Scientist: A leucine on one helix of our target, a Tsi6 domain-containing protein from Gammaproteobacteria, sits amid the starting minibinder's hydrophobic side chains.

The target: MKDIDLLTKLLGECETRLRRTPDFRPLMIVKEEVQYLVALMEGKTKDRSNLANIQIGLLAVREFEADDPEFAELIFQAADVVKKLR

The starting binder: SEEEELKEEYKKELIDAYKNGEFPPELKAKVDAAEDPEELIAESVDALFDFFGVPGSMEGLTLDQLIKLLYYKLVV

Predicted structure:
Amino acid sequence: MKDIDLLTKLLGECETRLRRTPDFRPLMIVKEEVQYLVALMEGKTKDRSNLANIQIGLLAVREFEADDPEFAELIFQAADVVKKLR
Amino acid sequence: SEEEELKEEYKKELIDAYKNGEFPPELKAKVDAAEDPEELIAESVDALFDFFGVPGSMEGLTLDQLIKLLYYKLVV
Repeated sequence: MKDIDLLTKLLGECETRLRRTPDFRPLMIVKEEVQYLVALMEGKTKDRSNLANIQIGLLAVREFEADDPEFAELIFQAADVVKKLR
Repeated sequence: SEEEELKEEYKKELIDAYKNGEFPPELKAKVDAAEDPEELIAESVDALFDFFGVPGSMEGLTLDQLIKLLYYKLVV
């Protein structure tokens, strides 16, 4: 799967879950950071300074891995994309 | 406090794991490159507690989870 397709899929999974649990802060943060990564990869922003502040891997370990392992795995794969973009 | 005792316990566990060669290769390489590897580990634990920020949110973490958190903090 191409990196942009992975990030786009993860963004959709965030939106689906937020419809069930609006205002869950860790999930809102994941969505916001994935939106930034998509914008960066699509060339809609050139500001790379926020790559150092990406927190999705930390959130996946603490908030998602135990109860939603398939979602957490998508987040871990997205964190690998962040590592490549740095 | 209970939080401070937990921080010190996690620092000891992670430092012991580092010394015993239990870190994954990329994490070991990152920590080895620091001026003071054990201080980097200790500071990272403090930062993780600050990041998660709520009482009790850091309780019950296994060594494997602690190493994974450190990996995402320092490598990614």

Colleague: That is target L58, met by binder L48, F51, F52, L69 and Y72. Nearby, target R62 hydrogen-bonds to a binder loop, and target E65 pairs with binder K68. All structures and outcomes here are computed predictions, not measurements.

Scientist: What does swapping L48I/K68L into the binder do?

Colleague: Predicted binding is weaker. Binder L48 rests against target L58, while K68 lies along target V61 and forms the E65 salt bridge. Leucine cannot supply that charge, but the mutant has no reliable pose, so the cause is uncertain.

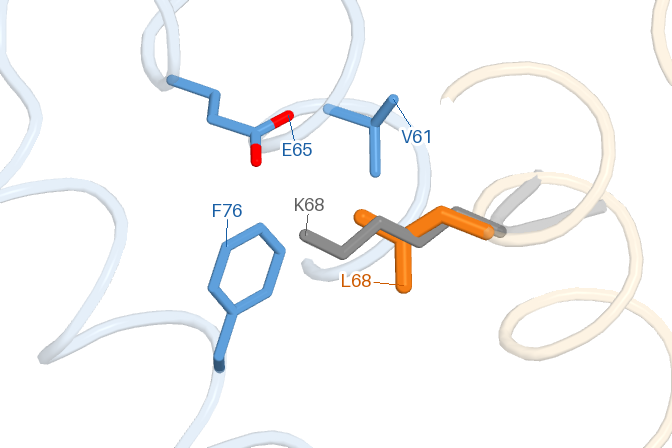
K68L near target V61, E65 and F76, with the old side chain gray, the new orange and target residues blue. Here and below, any dashes link polar atoms that lie close in one sampled model; a bond that most other predictions lack is treated as absent in the text.

Scientist: And F51L/L61R/K68R?

Colleague: Much weaker predicted binding, with no dependable pose. Binder F51 covers target Q55, L58 and L59, while L61 has no stable contact. Arginine preserves the charge at 68, so losing the ring is one plausible cause.

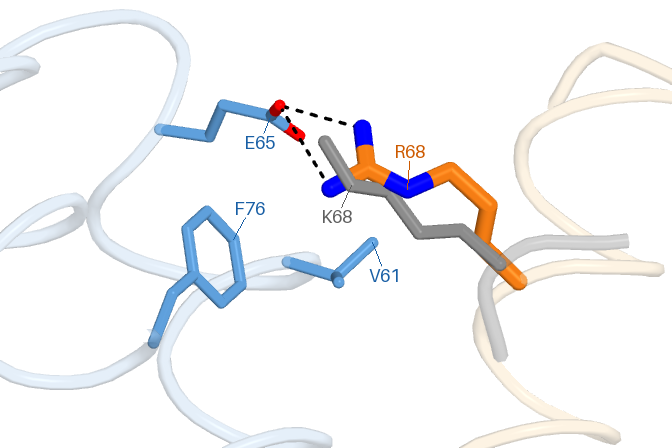
K68R beside target V61, E65 and F76.

Scientist: What about V54Q/L61A/V75Q, all in loops?

Colleague: Predicted binding is stronger, making this the running best. Binder V75 only grazes target K83, whereas Q75 meets target A52 and R86 and hydrogen-bonds to A52's backbone. Binder Q54 makes no lasting contact, and A61 brushes target R62. Elsewhere, binder E59 and Q65 gain hydrogen bonds to R62, while Y71 and V76 lose theirs to target K83 and R86. No swap earns sole credit.

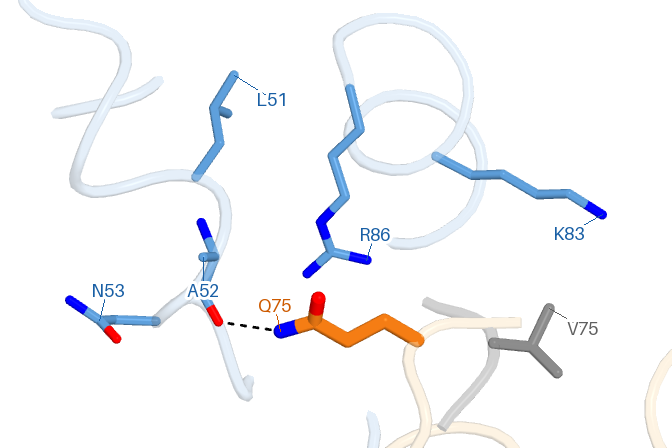
V75Q near target A52, K83 and R86.

Scientist: Suppose we add Y71F/Q75N.

Colleague: Predicted binding is about level, so the running best stands. Binder N75 keeps the bond to target A52 and adds one to R86, suggesting either amide fits. Position 71 gives up only a glancing contact with target K83.

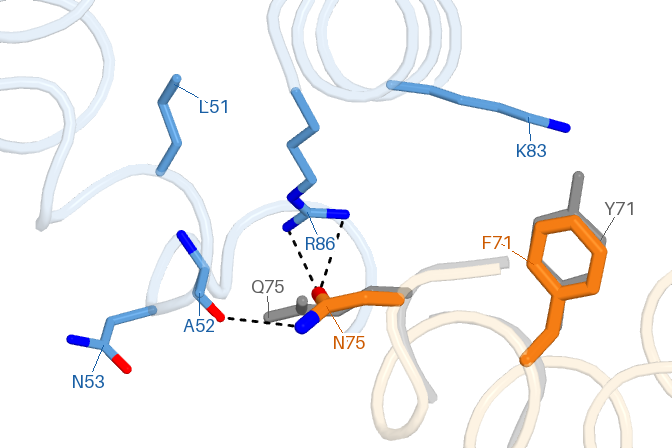
Q75N and Y71F with target A52, K83 and R86.

Scientist: How does F51L/L69F/K73H fare?

Colleague: It is predicted to bind much more weakly. Binder L51 only skims target Q55 and L58, probably covering less than the ring does. Positions 69 and 73 keep their partners, but binder S57, E59 and Q65 lose their hydrogen bonds to target R62.

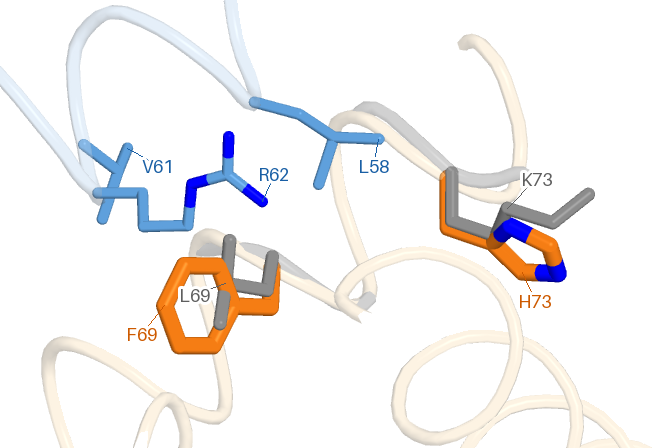
L69F and K73H near target L58, V61 and R62.

Scientist: And A61E/Q75D/V76K, which introduces charges?

Colleague: Far weaker predicted binding, and no trustworthy pose. In the running best, binder A61 brushes target R62, Q75 bonds to target A52's backbone, and V76's backbone bonds to target K83. Aspartate lacks the amide's hydrogen-bond donor, and lysine might repel target K83 and R86, though both explanations are conjecture.

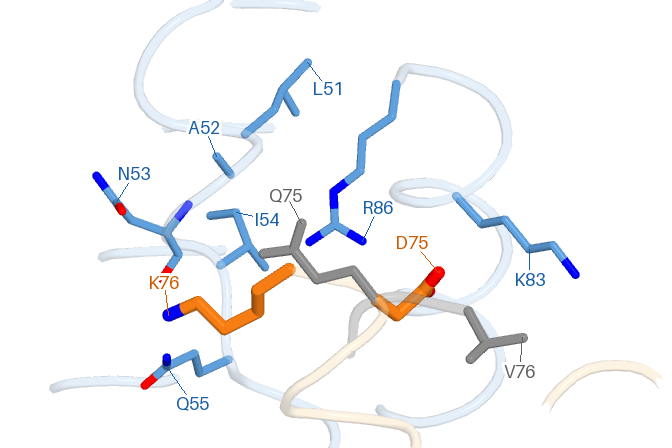
Q75D and V76K overlaid on the earlier pose, near target A52, K83 and R86.

Scientist: What happens with E26N/P55V?

Colleague: This mutant has stronger predicted binding and becomes the running best. Binder P55 has no regular partner, but valine settles against target R25 and I29, plausibly adding a hydrophobic patch. Binder position 26 sheds only a faint contact with target K83.

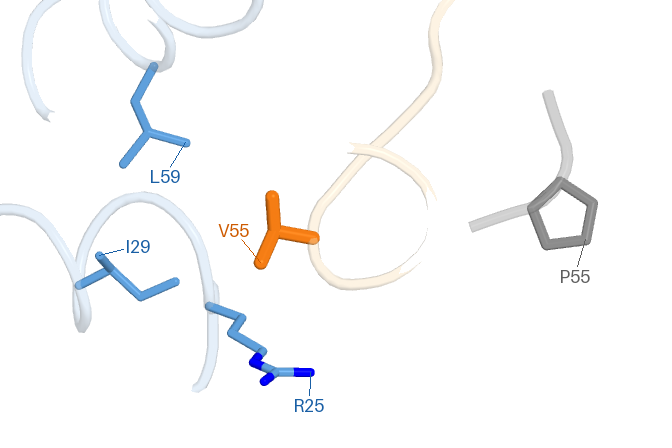
P55V near target R25, I29 and L59, with the old binder overlaid on the new pose.

Scientist: Then Q54D/Y72F?

Colleague: Binding is predicted to be weaker. Binder position 54 retains a backbone hydrogen bond with target R25, and F72 meets the same target residues as tyrosine: G57, L58, V61, F76 and A79. The contacts leave this unexplained.

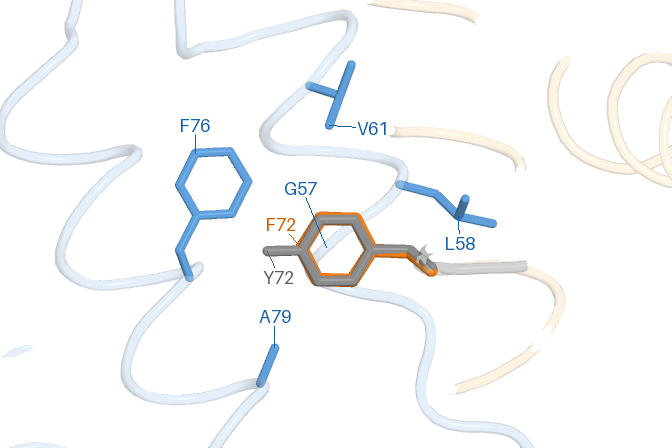
Y72F among target G57, L58, V61, F76 and A79.

Scientist: And F52V/Y72Q?

Colleague: Predicted binding becomes far weaker, without a credible pose. Binder F52 lies against target L58 and R62, and Y72 covers a largely nonpolar patch. A small valine and a polar glutamine presumably cannot replace those broad rings.

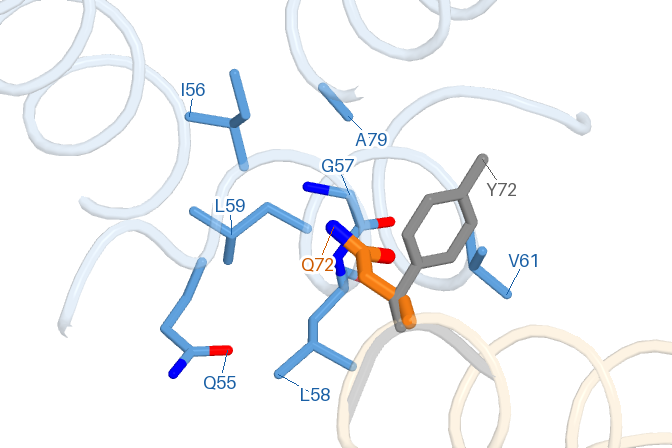
Y72Q overlaid on the earlier pose, near target G57, L58, V61 and A79.

Scientist: What does S57G do alone?

Colleague: It gives stronger predicted binding and is carried forward. The binder's backbone at 57 still bonds to target R62, and binder V55 now reaches target P26. Glycine allows backbone angles that serine disfavors, which may help the loop settle.

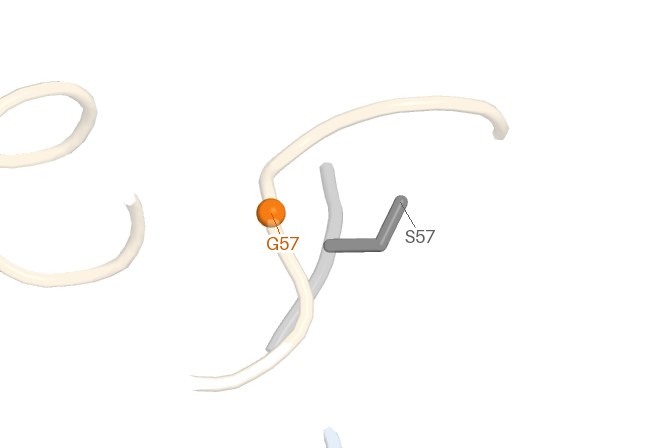
S57G, with no target residue near enough to draw.

Scientist: How about A61Y/L69F/Y72W?

Colleague: Predicted binding is far weaker, and the pose is unresolved. Binder A61 skims target R62, L69 meets target L58, V61 and R62, and Y72 fits against target G57. Every swap adds bulk, so crowding is a reasonable guess.

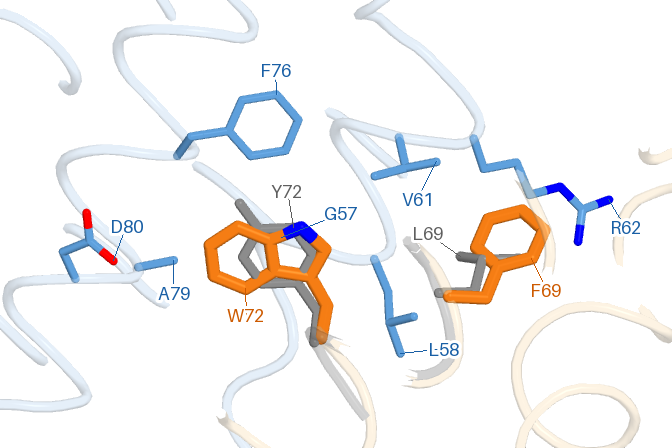
Y72W and L69F near target G57, L58, V61 and R62.

Scientist: And V55L/E59D, in the loop?

Colleague: Stronger binding is predicted, so both swaps join the running best. Binder V55 touches target P26 and I29; the longer leucine also reaches R25, perhaps filling the patch better. Binder D59 preserves the backbone bond to target R62, and binder M58 adds one, although L69 loses touch with that arginine.

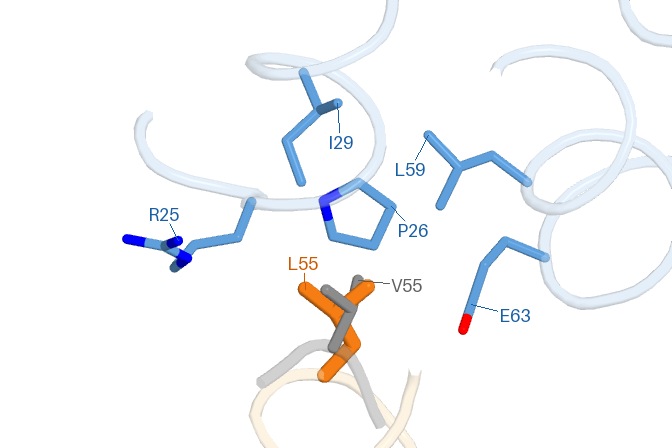
V55L beside target R25, P26 and I29.

Scientist: What comes of F52Y/M58Y?

Colleague: The prediction is much weaker binding. Binder Y52 hydrogen-bonds to target L58's backbone but no longer packs against that leucine. Binder positions 58 and 65 lose their bonds to target R62, and L55 leaves target I29. One new bond apparently cannot repay those losses.

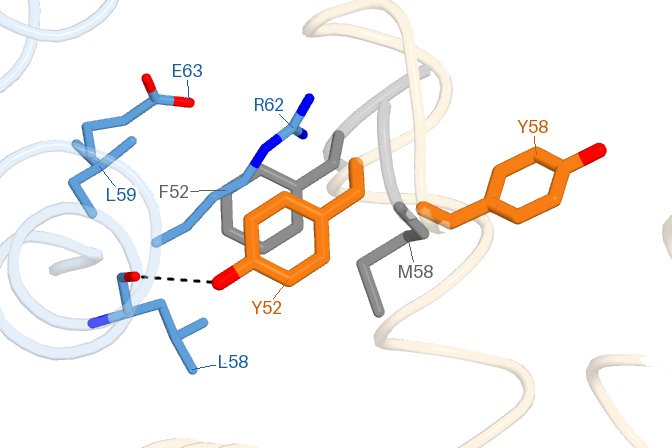
F52Y and M58Y near target L58, L59, R62 and E63.

Scientist: And L55T/G57D?

Colleague: Predicted binding ends up much weaker. Binder D57 forms a salt bridge with target R62, but T55 keeps only target I29, losing R25 and P26, and binder M58 loses its bond to R62. Reduced packing and a less flexible loop could both contribute.

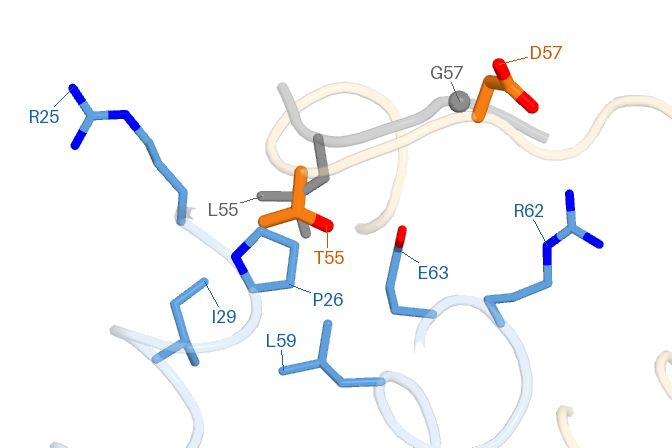
L55T and G57D near target R25, P26, I29 and R62.

Scientist: What about G56M by itself?

Colleague: That single swap makes predicted binding far weaker and leaves no convincing pose. Binder G56 just grazes target E63. The loop may need glycine's backbone freedom here, or lack room for methionine.

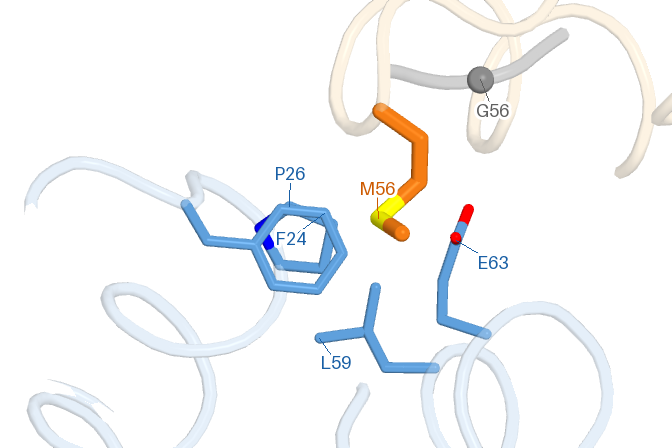
G56M overlaid on the earlier pose, near target F24, P26, L59 and E63.

Scientist: How does L55M/Y72R turn out?

Colleague: Much weaker in predicted binding, with its placement uncertain. Methionine might mimic binder L55 against target R25, P26 and I29. Arginine would put a charge on Y72's nonpolar patch, making it the likelier culprit.

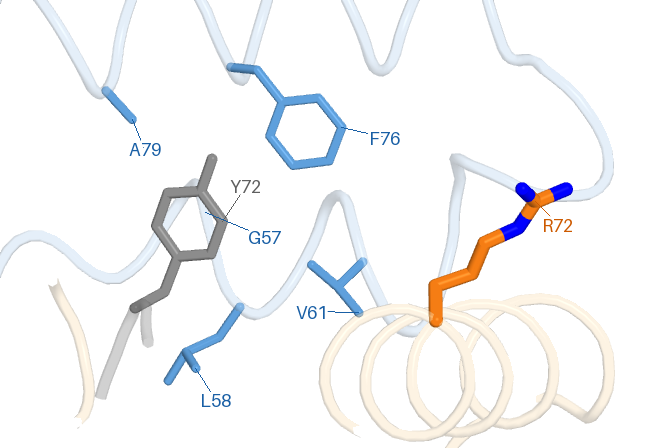
Y72R overlaid on the earlier pose, among target G57, L58, V61, F76 and A79.

Scientist: And K68M/K73M?

Colleague: Predicted binding is greatly weakened, and no reliable pose emerges. Binder K73 hardly reaches target L58, but K68 meets target V61 and E65. Methionine resembles lysine's stem without its charge, so the missing salt bridge may matter.

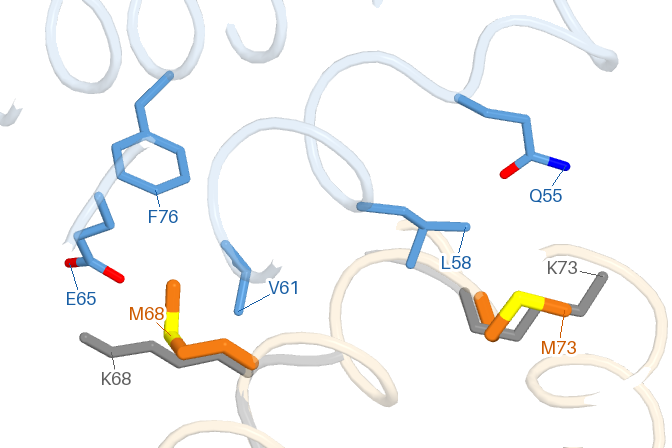
K68M and K73M overlaid on the earlier pose, near target L58, V61 and E65.

Scientist: What does Y72L do alone?

Colleague: It yields far weaker predicted binding. Binder L72 retains target G57 but loses L58, V61, F76 and A79, and binder M58 and Q75 lose their hydrogen bonds. Hydrophobicity alone seems insufficient without the ring's reach and flat shape.

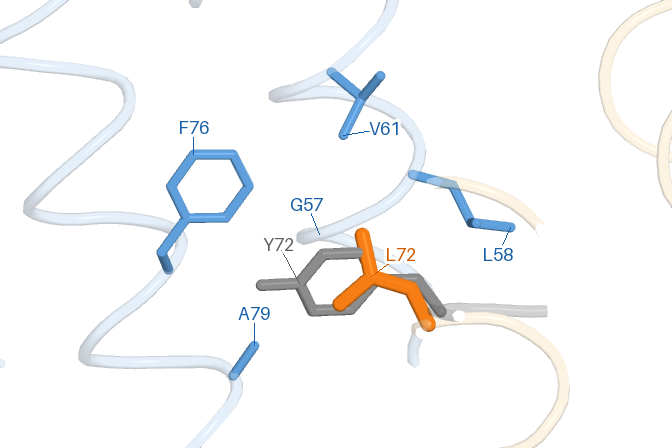
Y72L among target G57, L58, V61, F76 and A79.

Scientist: And L55Q/D59E/K68Q?

Colleague: Binding is predicted to be much weaker. Binder Q55 leaves the patch leucine covers, and Q68 keeps target V61 but loses the E65 salt bridge. Binder E59 still bonds to target R62, though M58 does not. Lost packing and lost charge may both count.

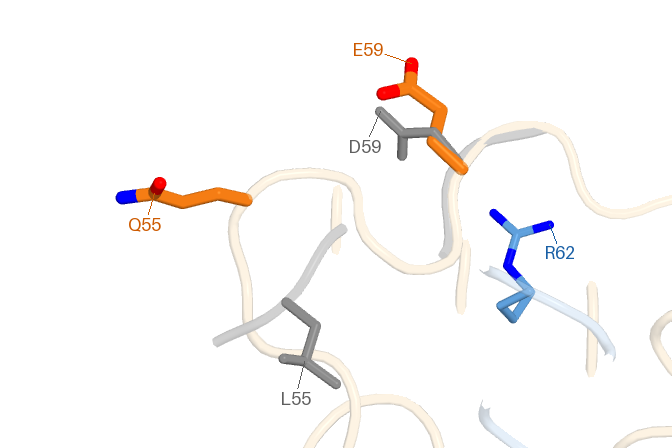
L55Q and D59E near target R62, with the old binder overlaid on the new pose.

Scientist: Which design is best overall?

Colleague: The one carrying E26N/V54Q/P55L/S57G/E59D/L61A/V75Q. Its predicted binding is far stronger than the start's, with a confidently modelled interface.

Its sequence: SEEEELKEEYKKELIDAYKNGEFPPNLKAKVDAAEDPEELIAESVDALFDFFGQLGGMDGATLDQLIKLLYYKLQV

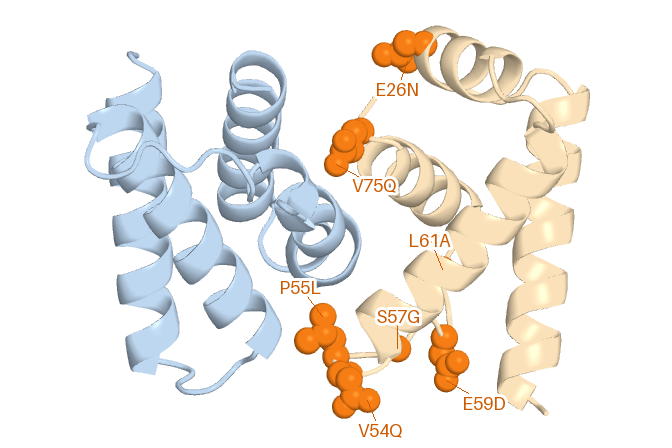
The final complex, target pale blue and binder pale orange, with changed side chains as orange spheres.

Scientist: So what does this target want?

Colleague: The predictions favor hydrophobic cover around target L58, from binder L48, F51, F52 and L69, with tyrosine at 72 spanning target G57, V61, F76 and A79. They favor leucine at binder 55 against target R25, P26 and I29, and glycines at 56 and 57. Target R62 takes hydrogen bonds from the binder's backbone at 57 to 59 and from Q65. Lysine at binder 68 suits target E65, and an amide at 75 suits target A52's backbone.

They disfavor replacing the binder's central rings, putting polar side chains at 55, adding bulk at 56 and removing the charge at 68. Only the preferences at 56, 57 and 72 have support from single swaps; the rest are inferred from contacts and combined swaps.